Interviewer: The target is the archaeal UPF0248 protein AKJ48_03970: MGPRDILNKLKWHPDFSLKGAKITIIHRGAPDDKRVIKGEDITEIGSGFMHVGTGLEKVEIPYHRVLKVETPEKVIWERR

The starting binder is an antibody Fv, numbered sequentially along each chain: VH: QITLKESGPTLVKPTQTLTLTCTFSGFSLNNILVFVSWIRQPPGKALEWLASIFPEDYKNYNPSLKSRLTVTKDTSKNQVVLTMTNMDPVDTATYYCARETVDGADYWGQGTLVTVSS VL: DIQMTQSPSSLSTSVGDRVTITCRASQDIDDFLAWYQQKPGKAPKLLIYDADLLQSGVASRFSGSGSGTDFTFTISSLQPEDVATYFCQQEDGSPYTFGQGTKLEIK

Modelled complex:
């Protein structure tokens, strides 16, 4: 089960939510080479990319950059 | 529509300090997923990354040039400023600012040629 | 610093031909490699990122492949508007270095 499947589970499964979720991605050059995205900022879970934000400020992030997905309660997916 | 534009002097004498301003529109440095980089290209040569500045004011510099470089931003004016000290004729290049995301530099300014000569 | 060695340095070929350009990194950069197109007097244009992902709005005849140290950029069928210089850039470690470029011409 990859990051896309986990994100779709958070978005669509009745027992889960993107709200309050944290998605850690690889971002070379940023502090610790990482960024944390809030689940509520994800606007689309596409076939190859998750979309964050809207309009001209929308950023498409490929799933292979995802390192970790957490809910407020626990880490639900992590790249080894 | 996203645009960036470099402004500043086009002729600088050796030892002087260069100051370039990048003015952009269509995005904001309030979005933690975007940042602005300065890249230069000497005539007929490869591009060289100089510096990046992030929304939280984190800065990353090319180690070979970091003693000569300062990058700052004014988020309310949509501006990023590059300062480079002790200019030398080898620093003659076209200087670009670019918007970057995790996926690379997707929008560039037109560039400004800076000539360093006596 | 990670050196990017690009080959060939220039290439002249015909419209409709398949074009292949390579970059080799001096160390393993995983898939953190971008390809840019630059026409004379213009800023570079991002075509490919993360070695094989096509930037939005870029024609499907452009593609990339590779991981580790060896990377390939391909134009499946050369068009007249593809005359440009092509550069790779590694994004794995600072300084984020570029290849010297490949000048592509139509004979």
């Amino acid at each position: 089960m990859g990051p896309r499947d986990i994100l779709n589970k958070l978005k669509w499964h009745p027992d889960f939510s993107l709200k309050g979720a944290k998605i850690t991605i690889i971002h070379r050059g940023a502090p610790d080479d990482k960024r944390v995205i809030k689940g509520e900022d994800i606007t689309e879970i596409g076939s190859g990319f998750m979309h964050v934000g809207t309009g001209l400020e929308k950023v498409e992030i490929p799933y292979h950059r995802v390192l970790k997905v957490e809910t407020p309660e626990k880490v639900i997916w992590e790249r080894r | 529509q996203i645009t960036l534009k470099e402004s500043g002097p086009t002729l600088v004498k050796p030892t002087q300090t260069l100051t370039l301003t990048c003015t952009f529109s269509g995005f904001s440095l309030n979005n933690i997923l975007v940042f602005v980089s300065w890249i230069r290209q000497p005539p007929g040569k490869a591009l060289e990354w100089l510096a990046s500045i992030f929304p939280e004011d984190y800065k990353n510099y090319n180690p070979s040039l970091k003693s000569r470089l300062t990058v700052t931003k004014d988020t309310s004016k949509n501006q990023v400023v590059l300062t480079m000290t002790n200019m030398d004729p080898v620093d003659t290049a076209t200087y670009y600012c670019a918007r970057e995301t995790v996926d690379g530099a997707d929008y560039w300014g037109q560039g400004t040629l800076v000539t360093v000569s006596s | 610093d990670i050196q990017m060695t690009q080959s060939p340095s220039s290439l002249s070929t015909s419209v409709g031909d398949r074009v292949t350009i390579t970059c080799r990194a001096s160390q393993d950069i995983d898939d953190f490699l971008a390809w840019y197109q630059q026409k004379p007097g213009k800023a570079p244009k991002l075509l490919i990122y993360d070695a094989d992902l096509l930037q939005s709005g870029v024609a499907s005849r452009f593609s990339g492949s590779g991981s580790g140290t060896d990377f390939t950029f391909t134009i499946s069928s050369l068009q007249p508007e593809d005359v440009a210089t092509y550069f790779c850039q590694q994004e794995d470690g600072s300084p984020y270095t570029f290849g010297q470029g490949t000048k592509l011409e139509i004979k």

Where do they meet?

Designer: The structures and outcomes here are all computed predictions, not measurements. VH covers the target's loop from His27 to Pro31, its Arg35 and Glu57, and a hydrophobic patch of Ile37, Val52, Val59 and Ile61. VL faces target Arg28, Phe49, Pro62 and the helical residues His64 and Arg65.

Interviewer: What happens with VL Leu53 to His together with VL Tyr96 to Leu?

Designer: The variant ranks about level with the start and is not kept. VL His53 lies against target Phe49 instead of Pro62 and His64, and VL Leu96 loses the tyrosine's hydrogen bond to the target's Gly29 backbone. That bond seems dispensable, though the substitutions could offset each other.

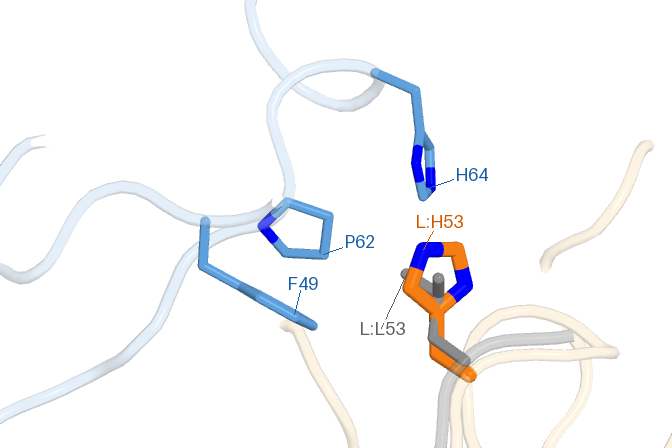
VL Leu53 to His near target Phe49, Pro62 and His64, with the old side chain gray, the new one orange and target residues blue. Only one of the repeated predictions is pictured each time, with dashes for its possible hydrogen bonds; some don't hold up in repeat predictions, and the text doesn't count them.

Interviewer: And VL Asp50 to Leu?

Designer: It ranks lower. The aspartate hydrogen-bonds to target His64 and forms a salt bridge with target Arg65. Leucine can do neither, which may explain the drop, although its own placement is uncertain.

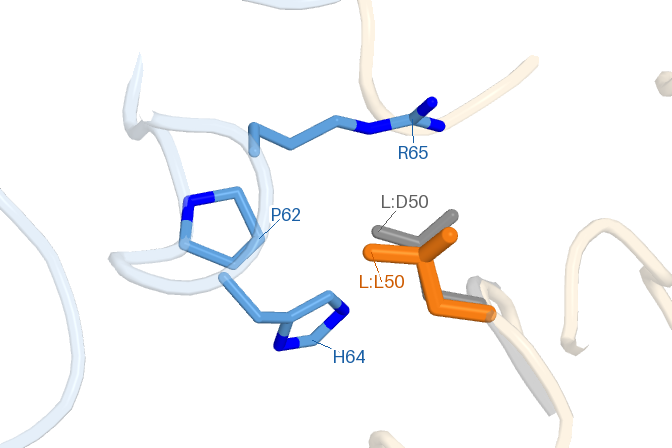
VL Asp50 to Leu beside target Pro62, His64 and Arg65.

Interviewer: What about VH Glu56 to Leu?

Designer: That is predicted to weaken binding greatly. The glutamate, in CDR-H2, pairs with target Arg35. No reliable arrangement emerges with leucine, so the missing charge pair is my inference for the cause.

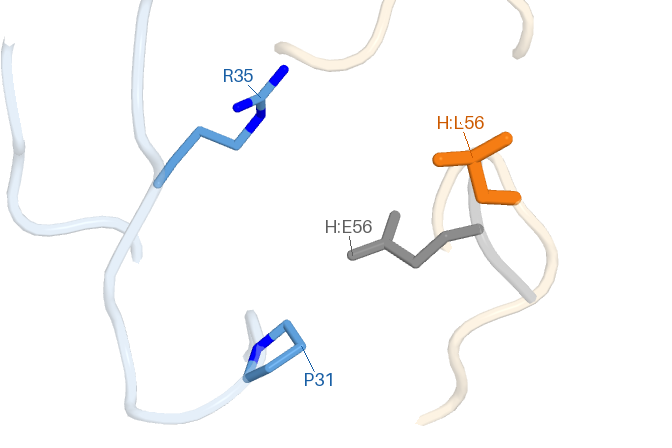
VH Glu56 to Leu with target Pro31 and Arg35.

Interviewer: How does VH Leu33 to Asn fare?

Designer: It ranks far lower. The leucine reaches from CDR-H1 onto target Ile37, Val52, Val59 and Ile61. The variant's structure is uncertain, but a polar amide would probably give up water there without finding hydrogen-bond partners.

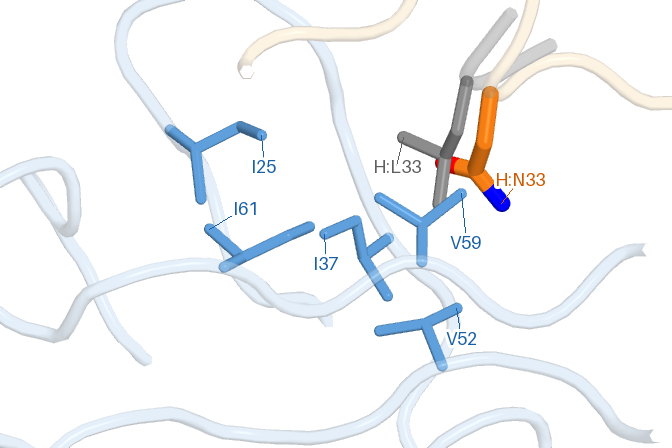
VH Leu33 to Asn among target Ile37, Val52, Val59 and Ile61.

Interviewer: And next door, VH Ile32 to Ser?

Designer: The ranking hardly moves, so isoleucine stays. Both residues hydrogen-bond to target Arg35 through their own backbone, which needs no particular side chain. Elsewhere, VH Asp103 gains a salt bridge with target Arg65, while VH Val102 leaves target Ile61.

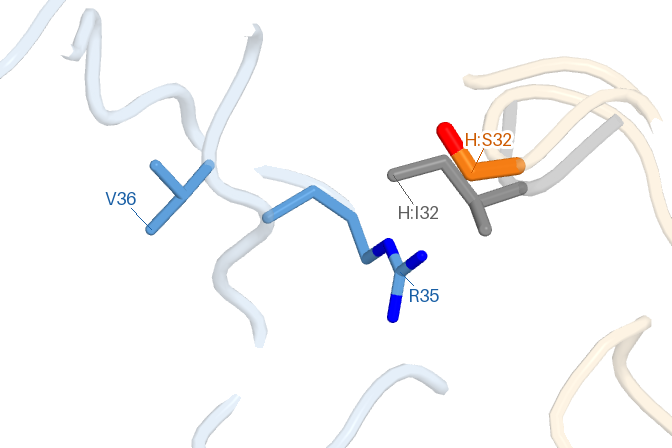
VH Ile32 to Ser alongside target Arg35 and Val36.

Interviewer: What of VH Tyr58 to Leu combined with VH Val102 to Thr?

Designer: The pair underperforms badly in silico. VH Tyr58 rests on target Ala30 and Pro31, while VH Val102 nestles against target His27, Ile61 and Arg65, its backbone hydrogen-bonding to that arginine. The new contacts cannot be read reliably. Threonine's hydroxyl may be unwelcome in the valine's place, but either substitution could be responsible.

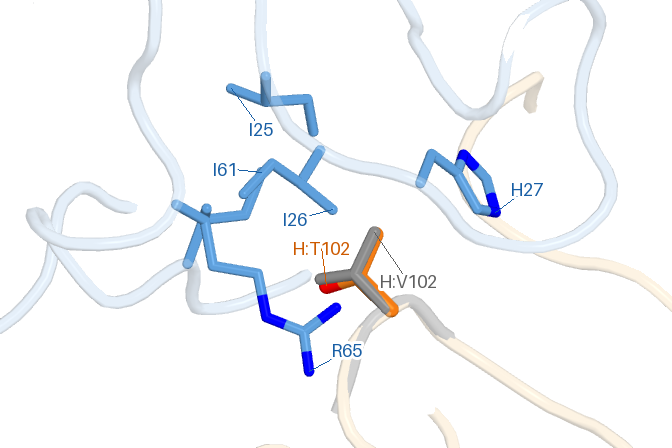
VH Val102 to Thr near target His27, Ile61 and Arg65.

Interviewer: What does VH Asn31 to Ser do?

Designer: Predicted binding is essentially unchanged, and the start remains the best design so far. Asparagine hydrogen-bonds to the backbone of target Glu57, and serine also bonds to that residue, so one small polar group apparently stands in for another.

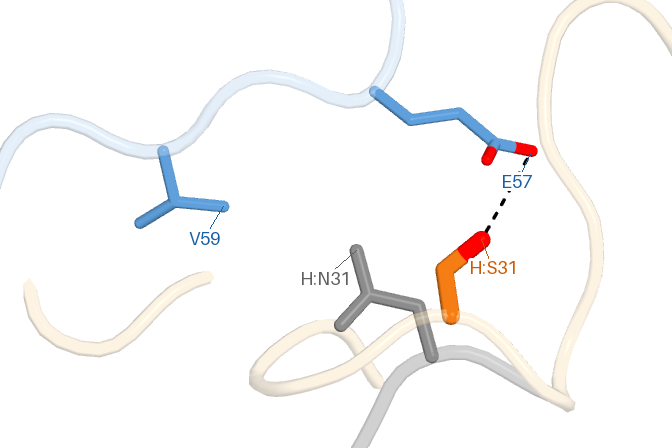
VH Asn31 to Ser beside target Glu57 and Val59.

Interviewer: And VH Leu33 to Trp?

Designer: It ranks far below the start. Tryptophan has no dependable placement on the hydrophobic patch that leucine covers, and may be too bulky. Together with the asparagine variant, this suggests that size and nonpolar character both matter.

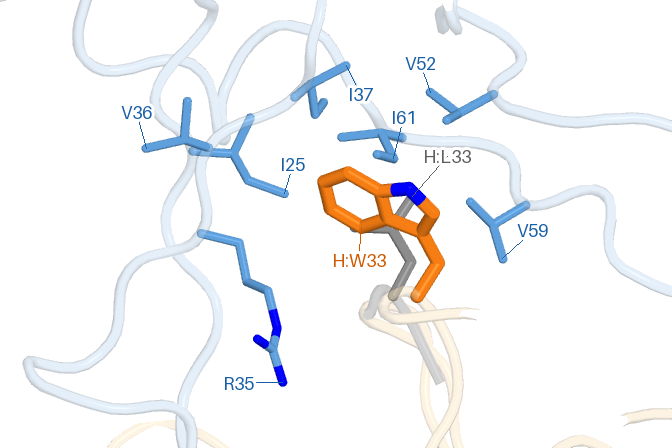
VH Leu33 to Trp with target Ile37, Val52, Val59 and Ile61.

Interviewer: In CDR-H3, what about VH Asp103 to Asn?

Designer: It ranks higher and becomes the best design so far. Aspartate only grazes target Glu60, Pro62 and Arg65, whereas asparagine hydrogen-bonds to the backbone of that Glu60. The amide can donate a hydrogen bond and removes a negative charge near a glutamate, and both plausibly help. VH Ile32 also settles against target Arg35, while VH Val102 loses target Ile61.

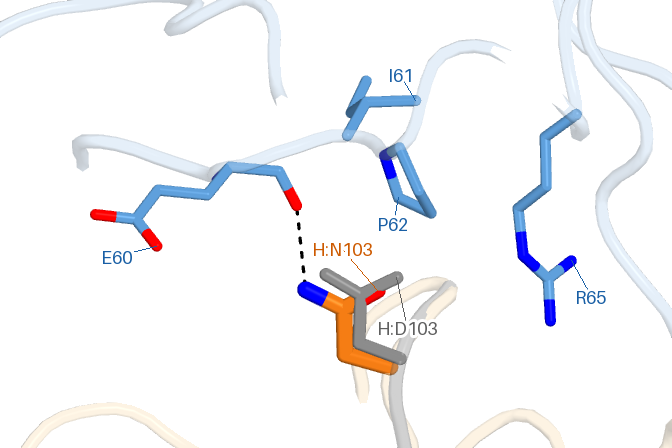
VH Asp103 to Asn near target Glu60, Pro62 and Arg65.

Interviewer: On that background, how does VH Arg99 to Val do?

Designer: It is predicted to weaken binding sharply. The arginine merely brushes target Leu56, and the variant's geometry is unresolved, so the contacts don't explain this. The arginine might support the shape of CDR-H3.

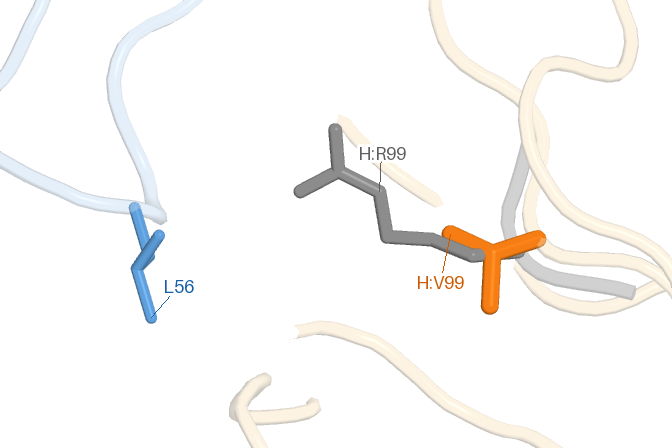
VH Arg99 to Val beside target Leu56.

Interviewer: And VH Tyr58 to Lys?

Designer: This one outperforms the best design so far by a wide margin in silico, and is carried forward with VH Asn103. In this background tyrosine leans only on target Pro31. Lysine lies along target Ala30 and Pro31 and hydrogen-bonds to the target's Gly29 backbone, as VH Asn60 now does too. Its flexible carbon chain and terminal amine seem to suit a loop offering both nonpolar surface and accessible backbone. Meanwhile, VL Tyr49 slips off target Pro62.

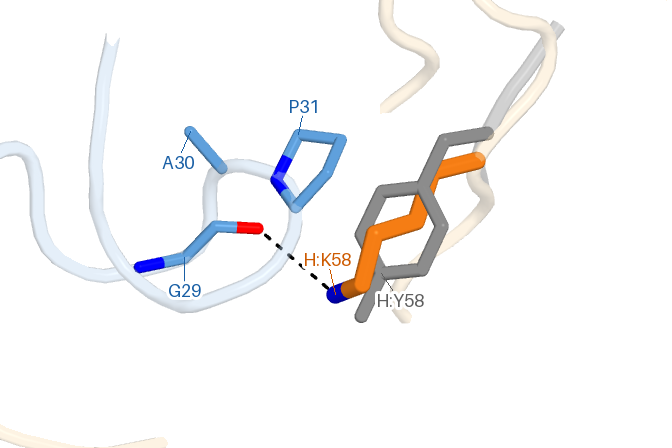
VH Tyr58 to Lys along target Gly29, Ala30 and Pro31.

Interviewer: What comes of VL Asp31 to Leu?

Designer: It is roughly a tie, and aspartate stays. Either residue only skims target His64, so the position probably contributes little. VH Leu33 loses its contact with target Ile61 at no evident cost.

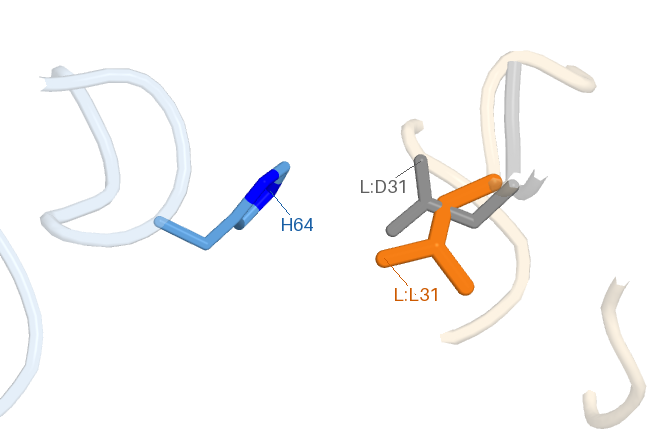
VL Asp31 to Leu near target His64.

Interviewer: How about VH Gly26 to Arg with VL Leu53 to Tyr?

Designer: Together they are predicted to strengthen binding, and both are kept. VH Arg26 rests against target Leu56, which glycine scarcely reaches. VL Leu53 by now contacts target Phe49 and Pro62, and the larger tyrosine extends that to His64. VL Tyr49 also regains target Pro62 and hydrogen-bonds to target Glu60, while VH Leu33 loses target Ile61. Broader coverage is a likely reason, but neither substitution can be credited alone.

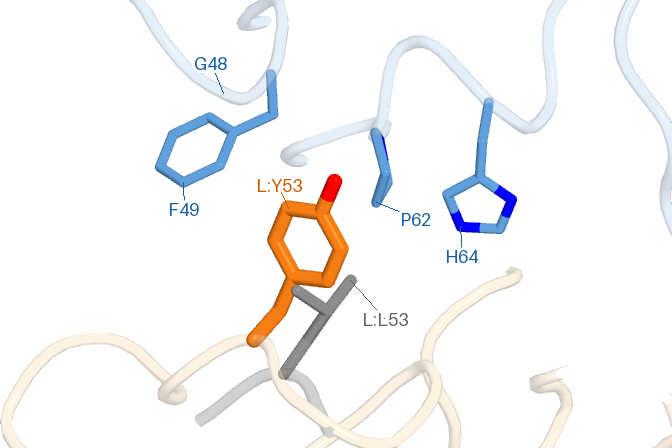
VL Leu53 to Tyr with target Phe49, Pro62 and His64.

Interviewer: And VL Phe32 to Tyr?

Designer: It ranks about the same and is not adopted. The ring stays on target Arg65 and trades target Ile26 for Arg28, while VH Phe54 picks up target His27 and Pro31. Either aromatic residue appears adequate.

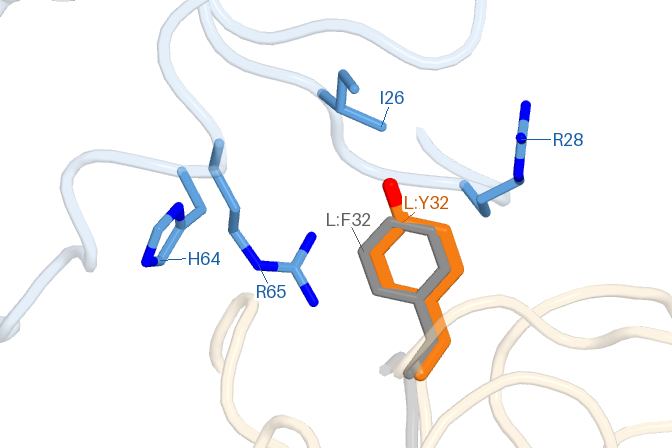
VL Phe32 to Tyr among target Ile26, Arg28 and Arg65.

Interviewer: What about the framework substitution VL Tyr49 to Val?

Designer: That underperforms in silico. Tyrosine covers target Pro62 and hydrogen-bonds to target Glu60, whereas valine touches target Phe49 instead. The lost reach and hydroxyl probably outweigh the contacts that VH Leu33, Val102 and Asn103 gain with target Arg35, Ile61 and Pro62, respectively.

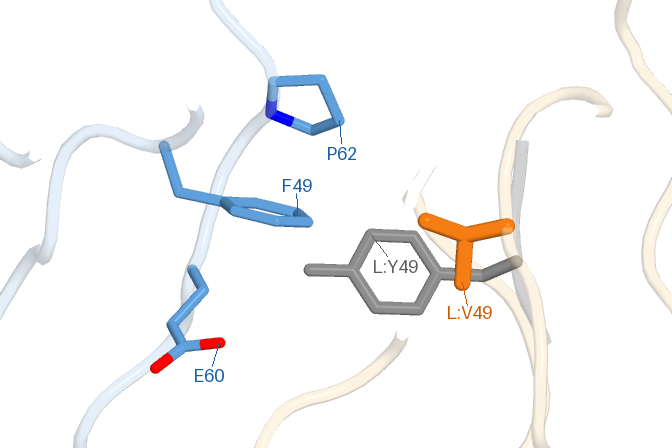
VL Tyr49 to Val near target Phe49, Glu60 and Pro62.

Interviewer: And VL Asp31 to Ser?

Designer: The ranking holds steady, so nothing is carried forward. Like aspartate and leucine, serine makes only glancing contact with target His64, which fits a tolerant position on the rim.

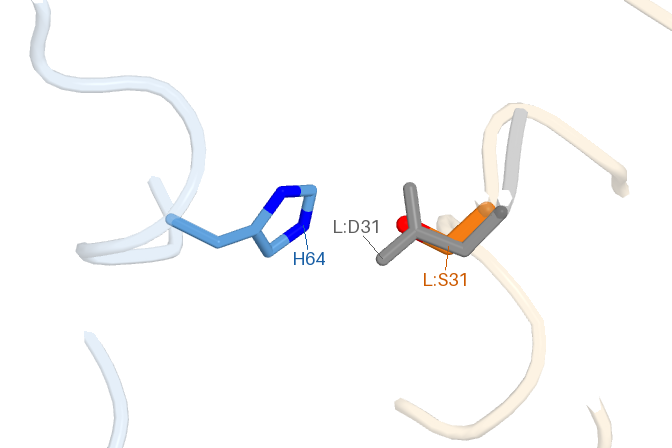
VL Asp31 to Ser beside target His64.

Interviewer: How does VL Asp30 to Arg compare?

Designer: It comes out about even and is left aside. Aspartate hardly reaches target Arg28, and arginine hardly reaches target Ile26. Target Arg28 switches its salt bridge from VL Asp92 to VH Glu100 and gains a hydrogen bond to the VH Thr101 backbone, so the changes may balance.

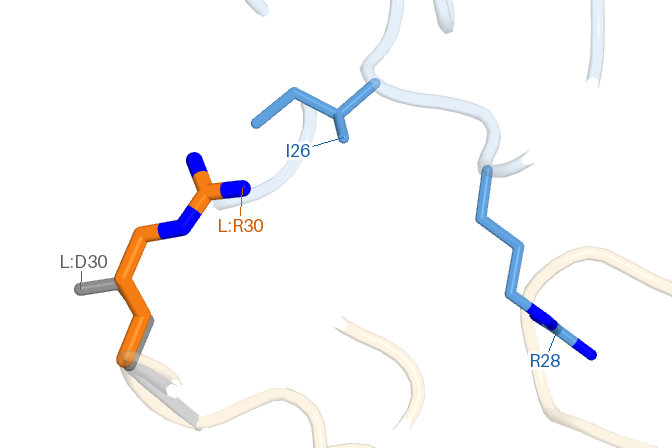
VL Asp30 to Arg with target Ile26 and Arg28.

Interviewer: What about VH Thr101 to Val with VH Val102 to Gln?

Designer: That variant ranks far lower. VH Val101 still sits on target Val59. VH Gln102 keeps the contacts with target His27 and Arg65 and adds a hydrogen bond to the target's Glu60 backbone. VH Leu33 regains target Ile61, while VL Tyr49 loses its bond to target Glu60. These shifts don't account for so large a drop. Both variants with a polar residue at VH 102 fare poorly, but each carries another substitution.

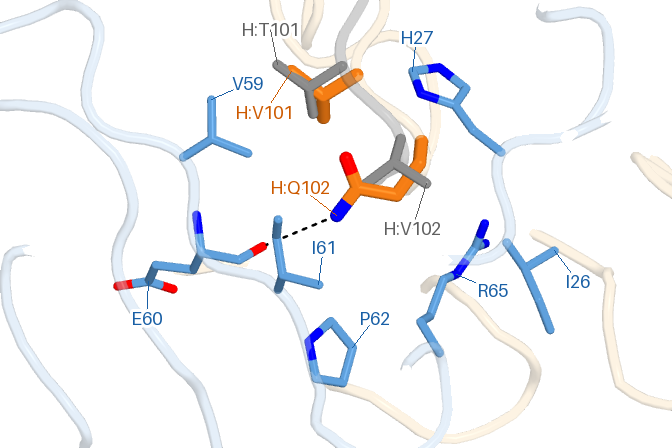
VH Thr101 to Val and VH Val102 to Gln near target His27, Val59, Glu60 and Arg65.

Interviewer: Which design is best overall?

Designer: The one combining VH Gly26 to Arg, VH Tyr58 to Lys, VH Asp103 to Asn and VL Leu53 to Tyr. It ranks far above the start, with a confidently predicted interface.

Its sequence is: VH: QITLKESGPTLVKPTQTLTLTCTFSRFSLNNILVFVSWIRQPPGKALEWLASIFPEDKKNYNPSLKSRLTVTKDTSKNQVVLTMTNMDPVDTATYYCARETVNGADYWGQGTLVTVSS VL: DIQMTQSPSSLSTSVGDRVTITCRASQDIDDFLAWYQQKPGKAPKLLIYDADYLQSGVASRFSGSGSGTDFTFTISSLQPEDVATYFCQQEDGSPYTFGQGTKLEIK

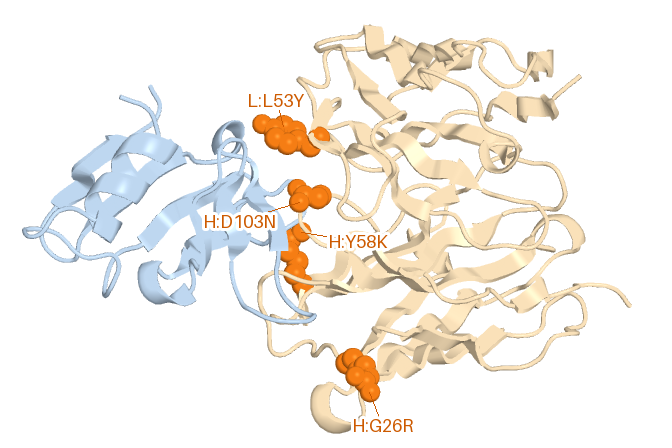
The whole final complex, with the target pale blue, the binder pale orange and side chains that differ from the start as orange spheres.

Interviewer: So what does this target want from a binder?

Designer: The predictions favor a medium-sized hydrophobic residue, leucine, at VH 33 against target Val52 and Val59, and acidic residues at VH 56 and VL 50 opposite target Arg35 and Arg65. They also favor hydrogen-bond donors that reach the target's backbone: VH Lys58 for target Gly29 and VH Asn103 for target Glu60. Tyrosine suits VL 49, beside target Glu60 and Pro62, while VH Arg26 and VL Tyr53 are supported only as a pair. VH 31 and 32 and VL 30 to 32 tolerate the substitutions tried.

They argue against a polar or very bulky residue at VH 33, leucine in place of either of those acids, and valine for VL Tyr49 or VH Arg99, even though that arginine makes little direct contact. More tentatively, they favor keeping VH Thr101 and Val102 together and avoiding polar side chains at VH 102.